# Designing a minibinder against an Actinomycetes endonuclease

The target is an endonuclease from Actinomycetes.

Target sequence: MAEAASNGRVRVTGPNRQLPEKTITIKWEPGMPKVEFRRKAEALKRLGEEGKLYKATNPVARDRKVTKSYRQHIIDRIWELYHERNPEFANKLIKRVTEKMDPDHVWELQLGGPDNWDNLRFLDRKTNRTIGMYQIWPQIKNLPDGTPIRIEVIGPPD

Starting binder sequence: MSDELLYRLDDAYEELMELESRGDSSEETEELENKLLGLIVEVYHEVDKEERREERRERRGGRRRRR

Every structure and binding outcome here is a computed prediction, and none comes from an experiment.

## 1. E33N/H45M/R52Y

Three residues on the binder's second helix change. Glu33 forms salt bridges with target Lys92 and Arg96, and Arg52 with target Asp118. His45 hydrogen-bonds to target Tyr70, Arg121 and the Leu120 backbone. Is predicted binding better after E33N/H45M/R52Y, or not?

Result: Not. It is far worse, and the starting design stays. The variant has no reliable placement on the target. Losing several polar anchors probably explains this, though no single substitution can be blamed.

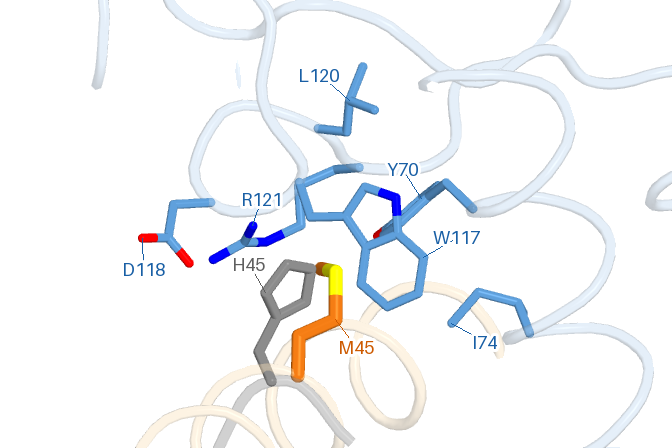
H45M overlaid on the starting pose near target Tyr70, Leu120 and Arg121, with the old side chain gray, the new one orange and target residues blue. These views use one predicted model apiece and draw its polar contacts as dashes; the text goes by what most predictions agree on, which may be fewer bonds.

## 2. L37R/E42K/D48Q

On the same helix, Leu37 rests against target Val97 and Met101, Glu42 pairs with target Arg121, and Asp48 lies near the like-charged target Asp118. Would the binder bind better or worse after L37R/E42K/D48Q?

Result: Far worse, by prediction, so we discard it. No dependable pose emerges. Positive charges on a hydrophobic patch and beside an arginine could both be harmful.

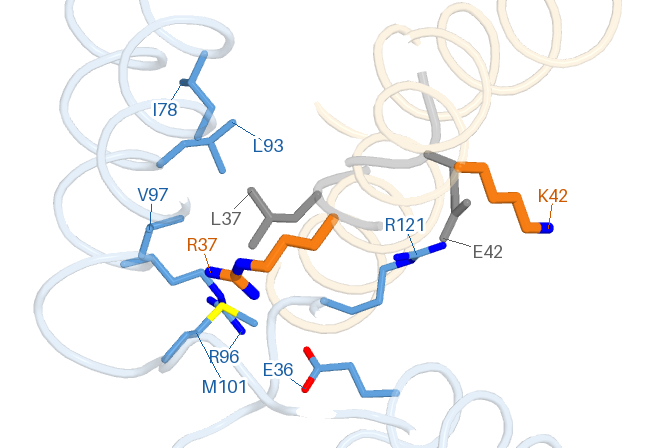
L37R/E42K overlaid on the starting pose near target Val97, Met101 and Arg121.

## 3. Y13M

Tyr13, on the binder's first helix, nestles among target Tyr82, Arg85 and Phe89 and hydrogen-bonds to Asn86. Does Y13M cost us anything in binding?

Result: Yes, the predicted loss is large, and Tyr13 stays. Methionine reaches only target Phe89. This site appears to need tyrosine's broad ring, its hydroxyl, or both.

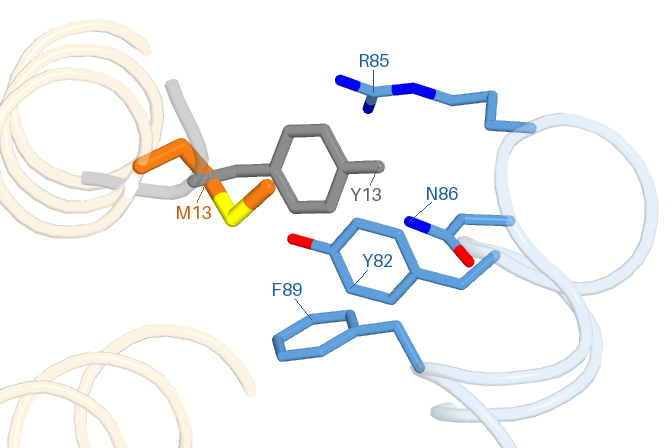
Y13M with target Tyr82, Arg85, Asn86 and Phe89.

## 4. E30D

Glu30, early in the binder's second helix, forms a salt bridge with target Arg96. Does E30D raise, lower or preserve predicted binding?

Result: It preserves it, and we keep the starting design. Aspartate makes the same bridge, suggesting that a shorter acid serves equally well.

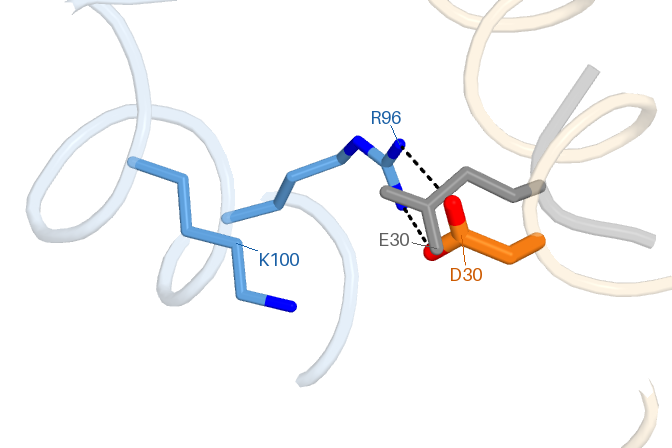
E30D with target Arg96 and Lys100.

## 5. E42W

Binder Glu42 pairs its charge with target Arg121. Does E42W give better affinity than the best design so far has?

Result: No, predicted affinity is much poorer, and the variant is dropped. Tryptophan finds no lasting contact, and the binder shifts on the target. The salt bridge is gone, but the greater problem may be a bulky ring in a polar site.

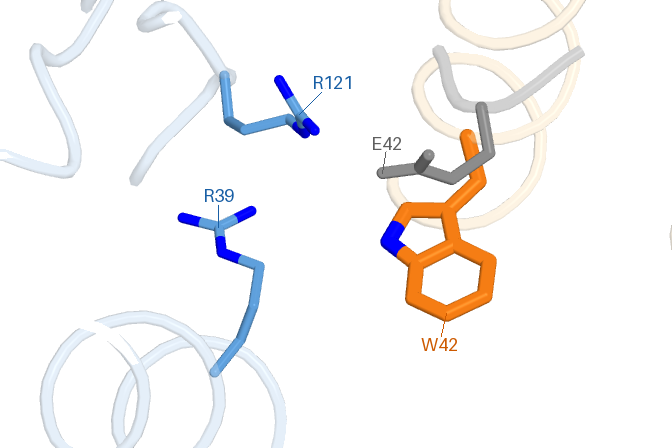
E42W with target Arg39 and Arg121.

## 6. G38Q

Gly38, within the binder's second helix, has no consistent contact with the target. What is the impact of G38Q on binding strength?

Result: Predicted strength increases, and this becomes the best design so far. Glutamine lies against target Val35 and Glu36 and hydrogen-bonds to Arg39 and the Phe122 backbone. It probably fills unused space while offering suitable polar groups. Replacing glycine may also steady the helix.

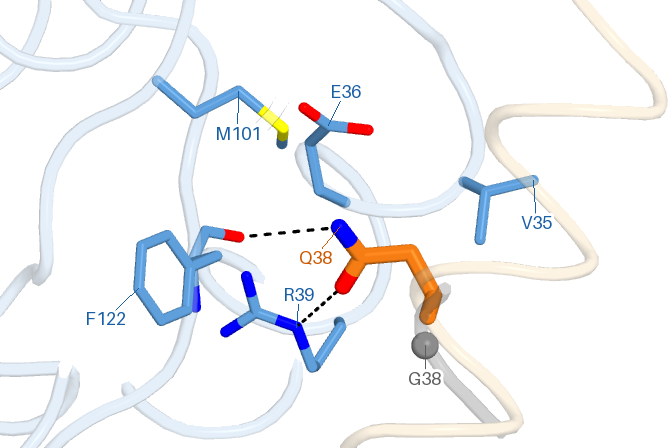
G38Q with target Val35, Glu36, Arg39 and Phe122.

## 7. E20I

With Gln38 carried forward, consider the binder's first helix, where Glu20 bridges to target Lys92. Is predicted binding better after E20I, or not?

Result: Not better, just about unchanged, so Glu20 remains. Isoleucine makes no regular contact with the target, which suggests that this salt bridge contributes little.

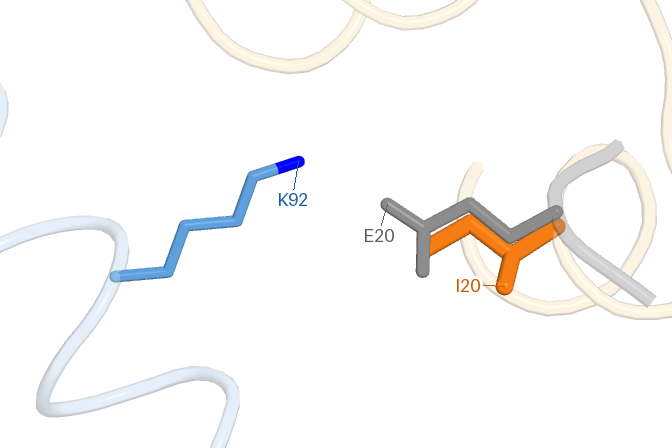
E20I with target Lys92.

## 8. L37W

Binder Leu37 sits on the hydrophobic side chains of target Val97 and Met101. Would the binder bind better or worse after L37W?

Result: Worse, the prediction says, and leucine stays. Tryptophan keeps those partners and adds target Ile78, Leu93 and Phe122, but binder Glu30 and Glu33 lose their salt bridges to target Arg96. The larger ring may gain its packing at its neighbors' expense.

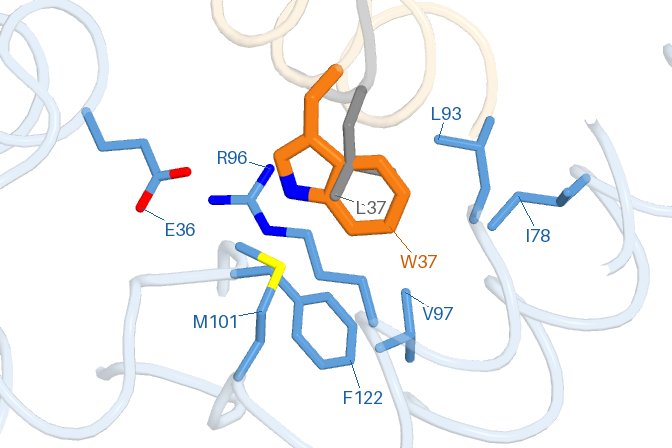
L37W with target Ile78, Leu93, Arg96, Val97, Met101 and Phe122.

## 9. Q38F

Binder Gln38 touches target Val35 and Glu36 and hydrogen-bonds to Arg39 and the Phe122 backbone. Does Q38F cost us anything in binding?

Result: Yes, predicted binding falls, so we keep glutamine. Phenylalanine leans on target Val35 and Arg39 but cannot make those hydrogen bonds. Filling the space is apparently not enough.

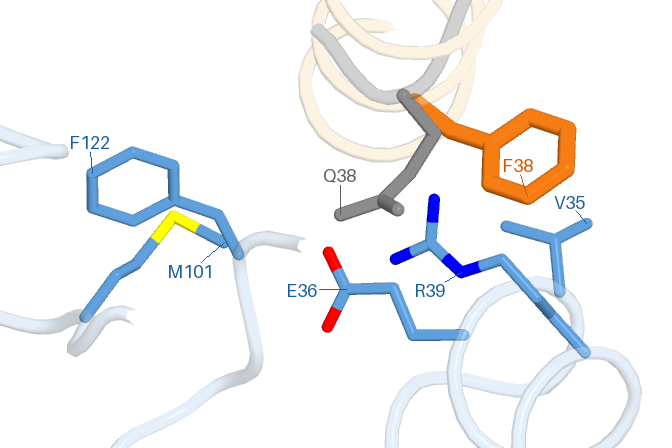
Q38F with target Val35, Glu36, Arg39 and Phe122.

## 10. E33M/V41A/E42S

Binder Glu33 bridges to target Lys92 and Arg96 and touches Leu93. Further along, Val41 meets target Ile74, and Glu42 pairs with target Arg121. Does E33M/V41A/E42S raise, lower or preserve predicted binding?

Result: It lowers it, and none is kept. Met33 lies against the same partners without a charge, Ala41 only grazes target Tyr70 and Ile74, and Ser42 has no stable partner. Lost charge pairing is a plausible cause, but the effects cannot be separated.

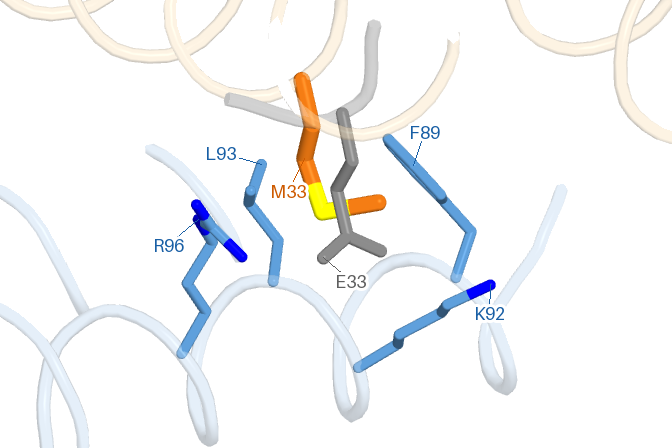
E33M with target Lys92, Leu93 and Arg96.

## 11. E20I/N34A/E42D

Binder Glu20 and Glu42 pair with target Lys92 and Arg121, respectively. Binder Asn34 hydrogen-bonds to target Glu36 and touches Arg96. Does E20I/N34A/E42D give better affinity than the best design so far has?

Result: No, predicted affinity is about equal, and we leave these behind. Ile20 makes no lasting contact and Ala34 only brushes the target, while Asp42 switches to target Arg39. Binder Glu31 gains a hydrogen bond to the backbone of target Lys34, so gains may offset losses.

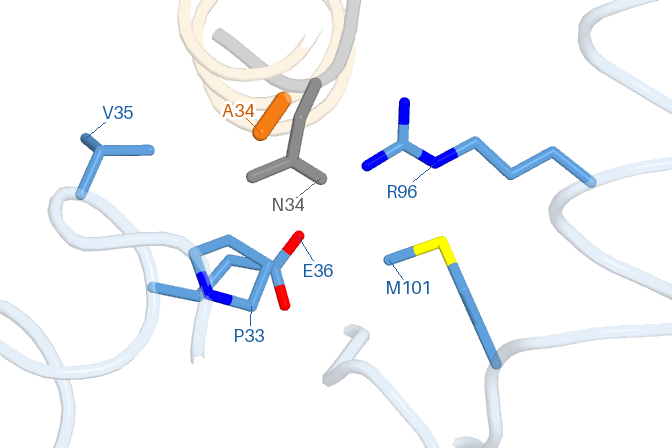
N34A with target Pro33, Val35, Glu36 and Arg96.

## 12. Y44W

Tyr44, on the binder's second helix, rests against target Arg77 and Leu81. What does Y44W do to binding strength?

Result: Predicted strength is essentially unaffected, and tyrosine stays. Tryptophan spreads across target Tyr70, His73, Ile74, Arg77 and Trp117. Meanwhile, binder Asp48 loses a hydrogen bond to target His73 and approaches the like-charged Asp118, perhaps cancelling any benefit.

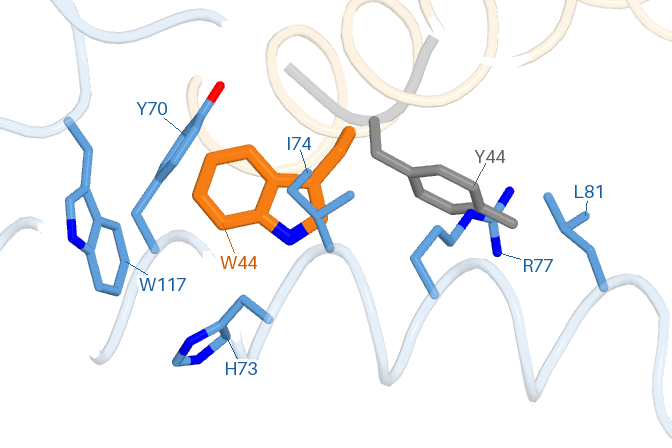
Y44W with target Tyr70, His73, Ile74, Arg77, Leu81 and Trp117.

## 13. E42Q

Binder Glu42 lies along target Arg121 and forms a salt bridge with it. Is predicted binding better after E42Q, or not?

Result: Not better, but no worse, so Glu42 stays. Glutamine holds no steady contact, yet little changes. The bridge seems dispensable, which supports bulk as the trouble with tryptophan here.

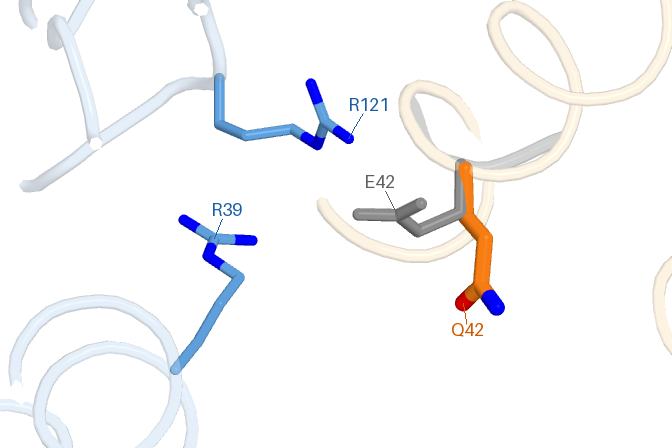
E42Q with target Arg39 and Arg121.

## 14. E30F/Q38H/Y44M

Binder Glu30 pairs with target Arg96 and Lys100. Gln38 engages target Val35, Glu36, Arg39 and Phe122, and Tyr44 meets target Arg77 and Leu81. Would the binder bind better or worse after E30F/Q38H/Y44M?

Result: Neither. Binding is expected to be similar, and the variant is set aside. Phe30 rests on target Arg96, His38 on target Val35 and Arg39, and Met44 on target Tyr70, His73 and Ile74. New packing may compensate for the lost polar contacts.

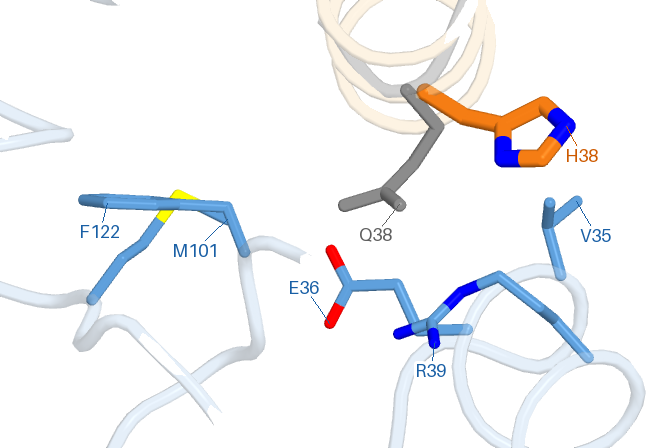
Q38H with target Val35, Glu36, Arg39 and Phe122.

## 15. Y13W/T29E/Q38N

Binder Tyr13 sits among target Tyr82, Arg85 and Phe89 and hydrogen-bonds to Asn86. Binder Thr29 has no regular partner, while Gln38 hydrogen-bonds to target Arg39 and the Phe122 backbone. Does Y13W/T29E/Q38N cost us anything in binding?

Result: Yes, a great deal is lost in the prediction, and we discard it. Trp13 keeps the packing but loses the bond to target Asn86. Asn38 still bonds to target Arg39 but misses Phe122, and Glu29 finds no partner. Either missing hydrogen bond could matter, and Y13M also lost the first.

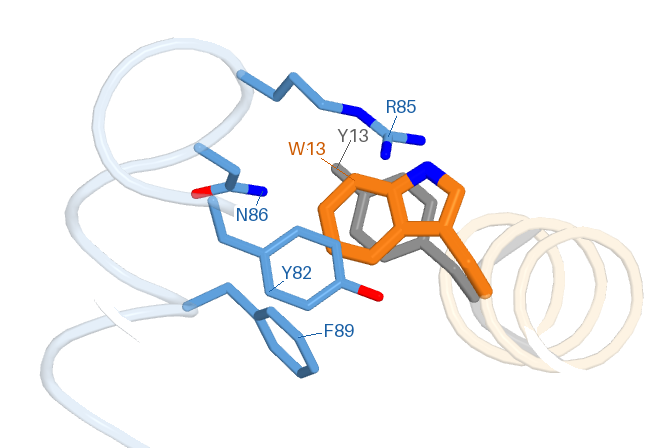
Y13W with target Tyr82, Arg85, Asn86 and Phe89.

## 16. N34S/L36V/E42D

On the binder's second helix, Asn34 contacts target Glu36 and Arg96, Leu36 rests on target Phe89, and Glu42 pairs with target Arg121. Does N34S/L36V/E42D raise, lower or preserve predicted binding?

Result: It raises it, and all three join Gln38 in the best design so far. Ser34 hydrogen-bonds to both target Glu36 and Arg96, Val36 still meets target Phe89, and Asp42 bridges to target Arg39. Binder Glu31 also engages target Pro33 and Lys34. Shorter side chains may let the helix settle more snugly, although none earns the credit alone.

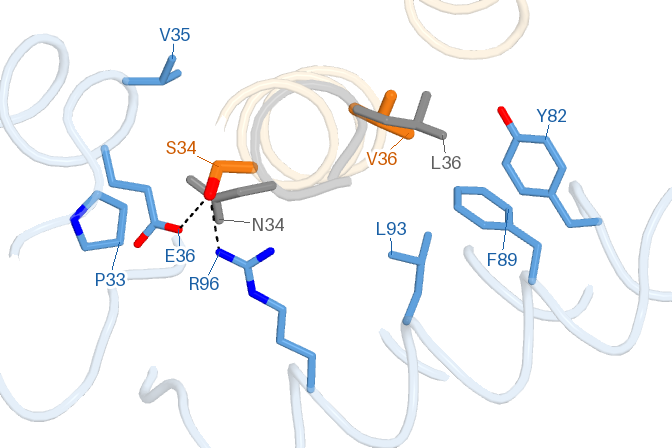
N34S/L36V with target Glu36, Phe89 and Arg96.

## 17. V41G

In this updated binder, Val41 lies against target Ile74 and Arg121. Does V41G give better affinity than the best design so far has?

Result: No, predicted affinity is about equal, and valine stays. Glycine scarcely reaches either partner, and binder Ile40 loses some packing, while binder Glu30 regains its bridge to target Arg96. The contacts do not clearly explain this tolerance.

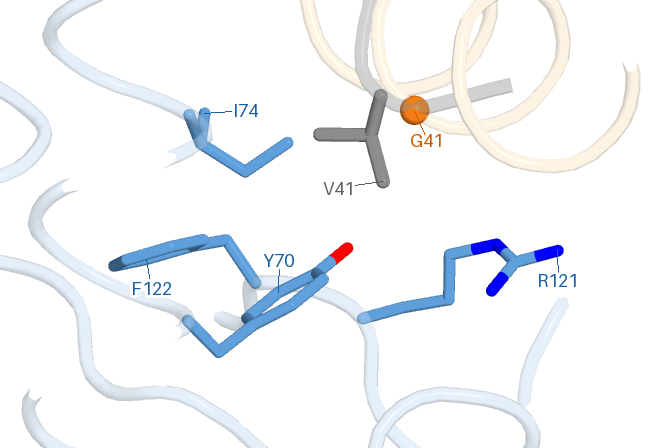
V41G with target Ile74 and Arg121.

## What this target wants from a binder

The best design overall carries N34S/L36V/G38Q/E42D and is predicted to bind better than the starting design.

Final binder sequence: MSDELLYRLDDAYEELMELESRGDSSEETEELESKVLQLIVDVYHEVDKEERREERRERRGGRRRRR

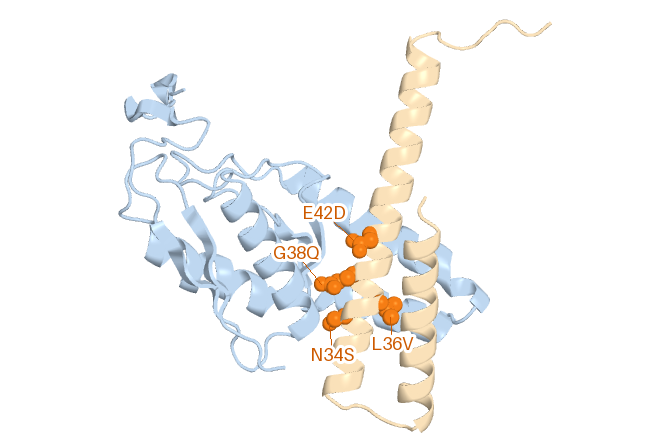
The final complex, with the target pale blue, the binder pale orange and side chains that differ from the start as orange spheres.

The predictions most clearly favor tyrosine at binder position 13, with its ring against target Tyr82, Arg85 and Phe89 and a hydrogen bond to Asn86. They also favor glutamine at 38, a long polar side chain that, in the final complex, touches target Val35 and Arg39 and hydrogen-bonds to the Val35 backbone. At 37 they prefer a medium-sized hydrophobic residue, leucine, beside target Leu93 and Met101. The shorter binder residues Ser34, Val36 and Asp42 are favored as a set.

Binder Glu33, His45 and Arg52 supply salt bridges and hydrogen bonds that look worth keeping, although none is tested alone. Positions 20, 30, 41 and 44 appear more forgiving.

The predictions argue against tryptophan at 37 or 42, phenylalanine at 38, methionine at 13, and probably positive charges at 37 and 42 together. Overall, they favor side chains that match the local space and hydrogen-bonding partners over ones that simply touch more of the target.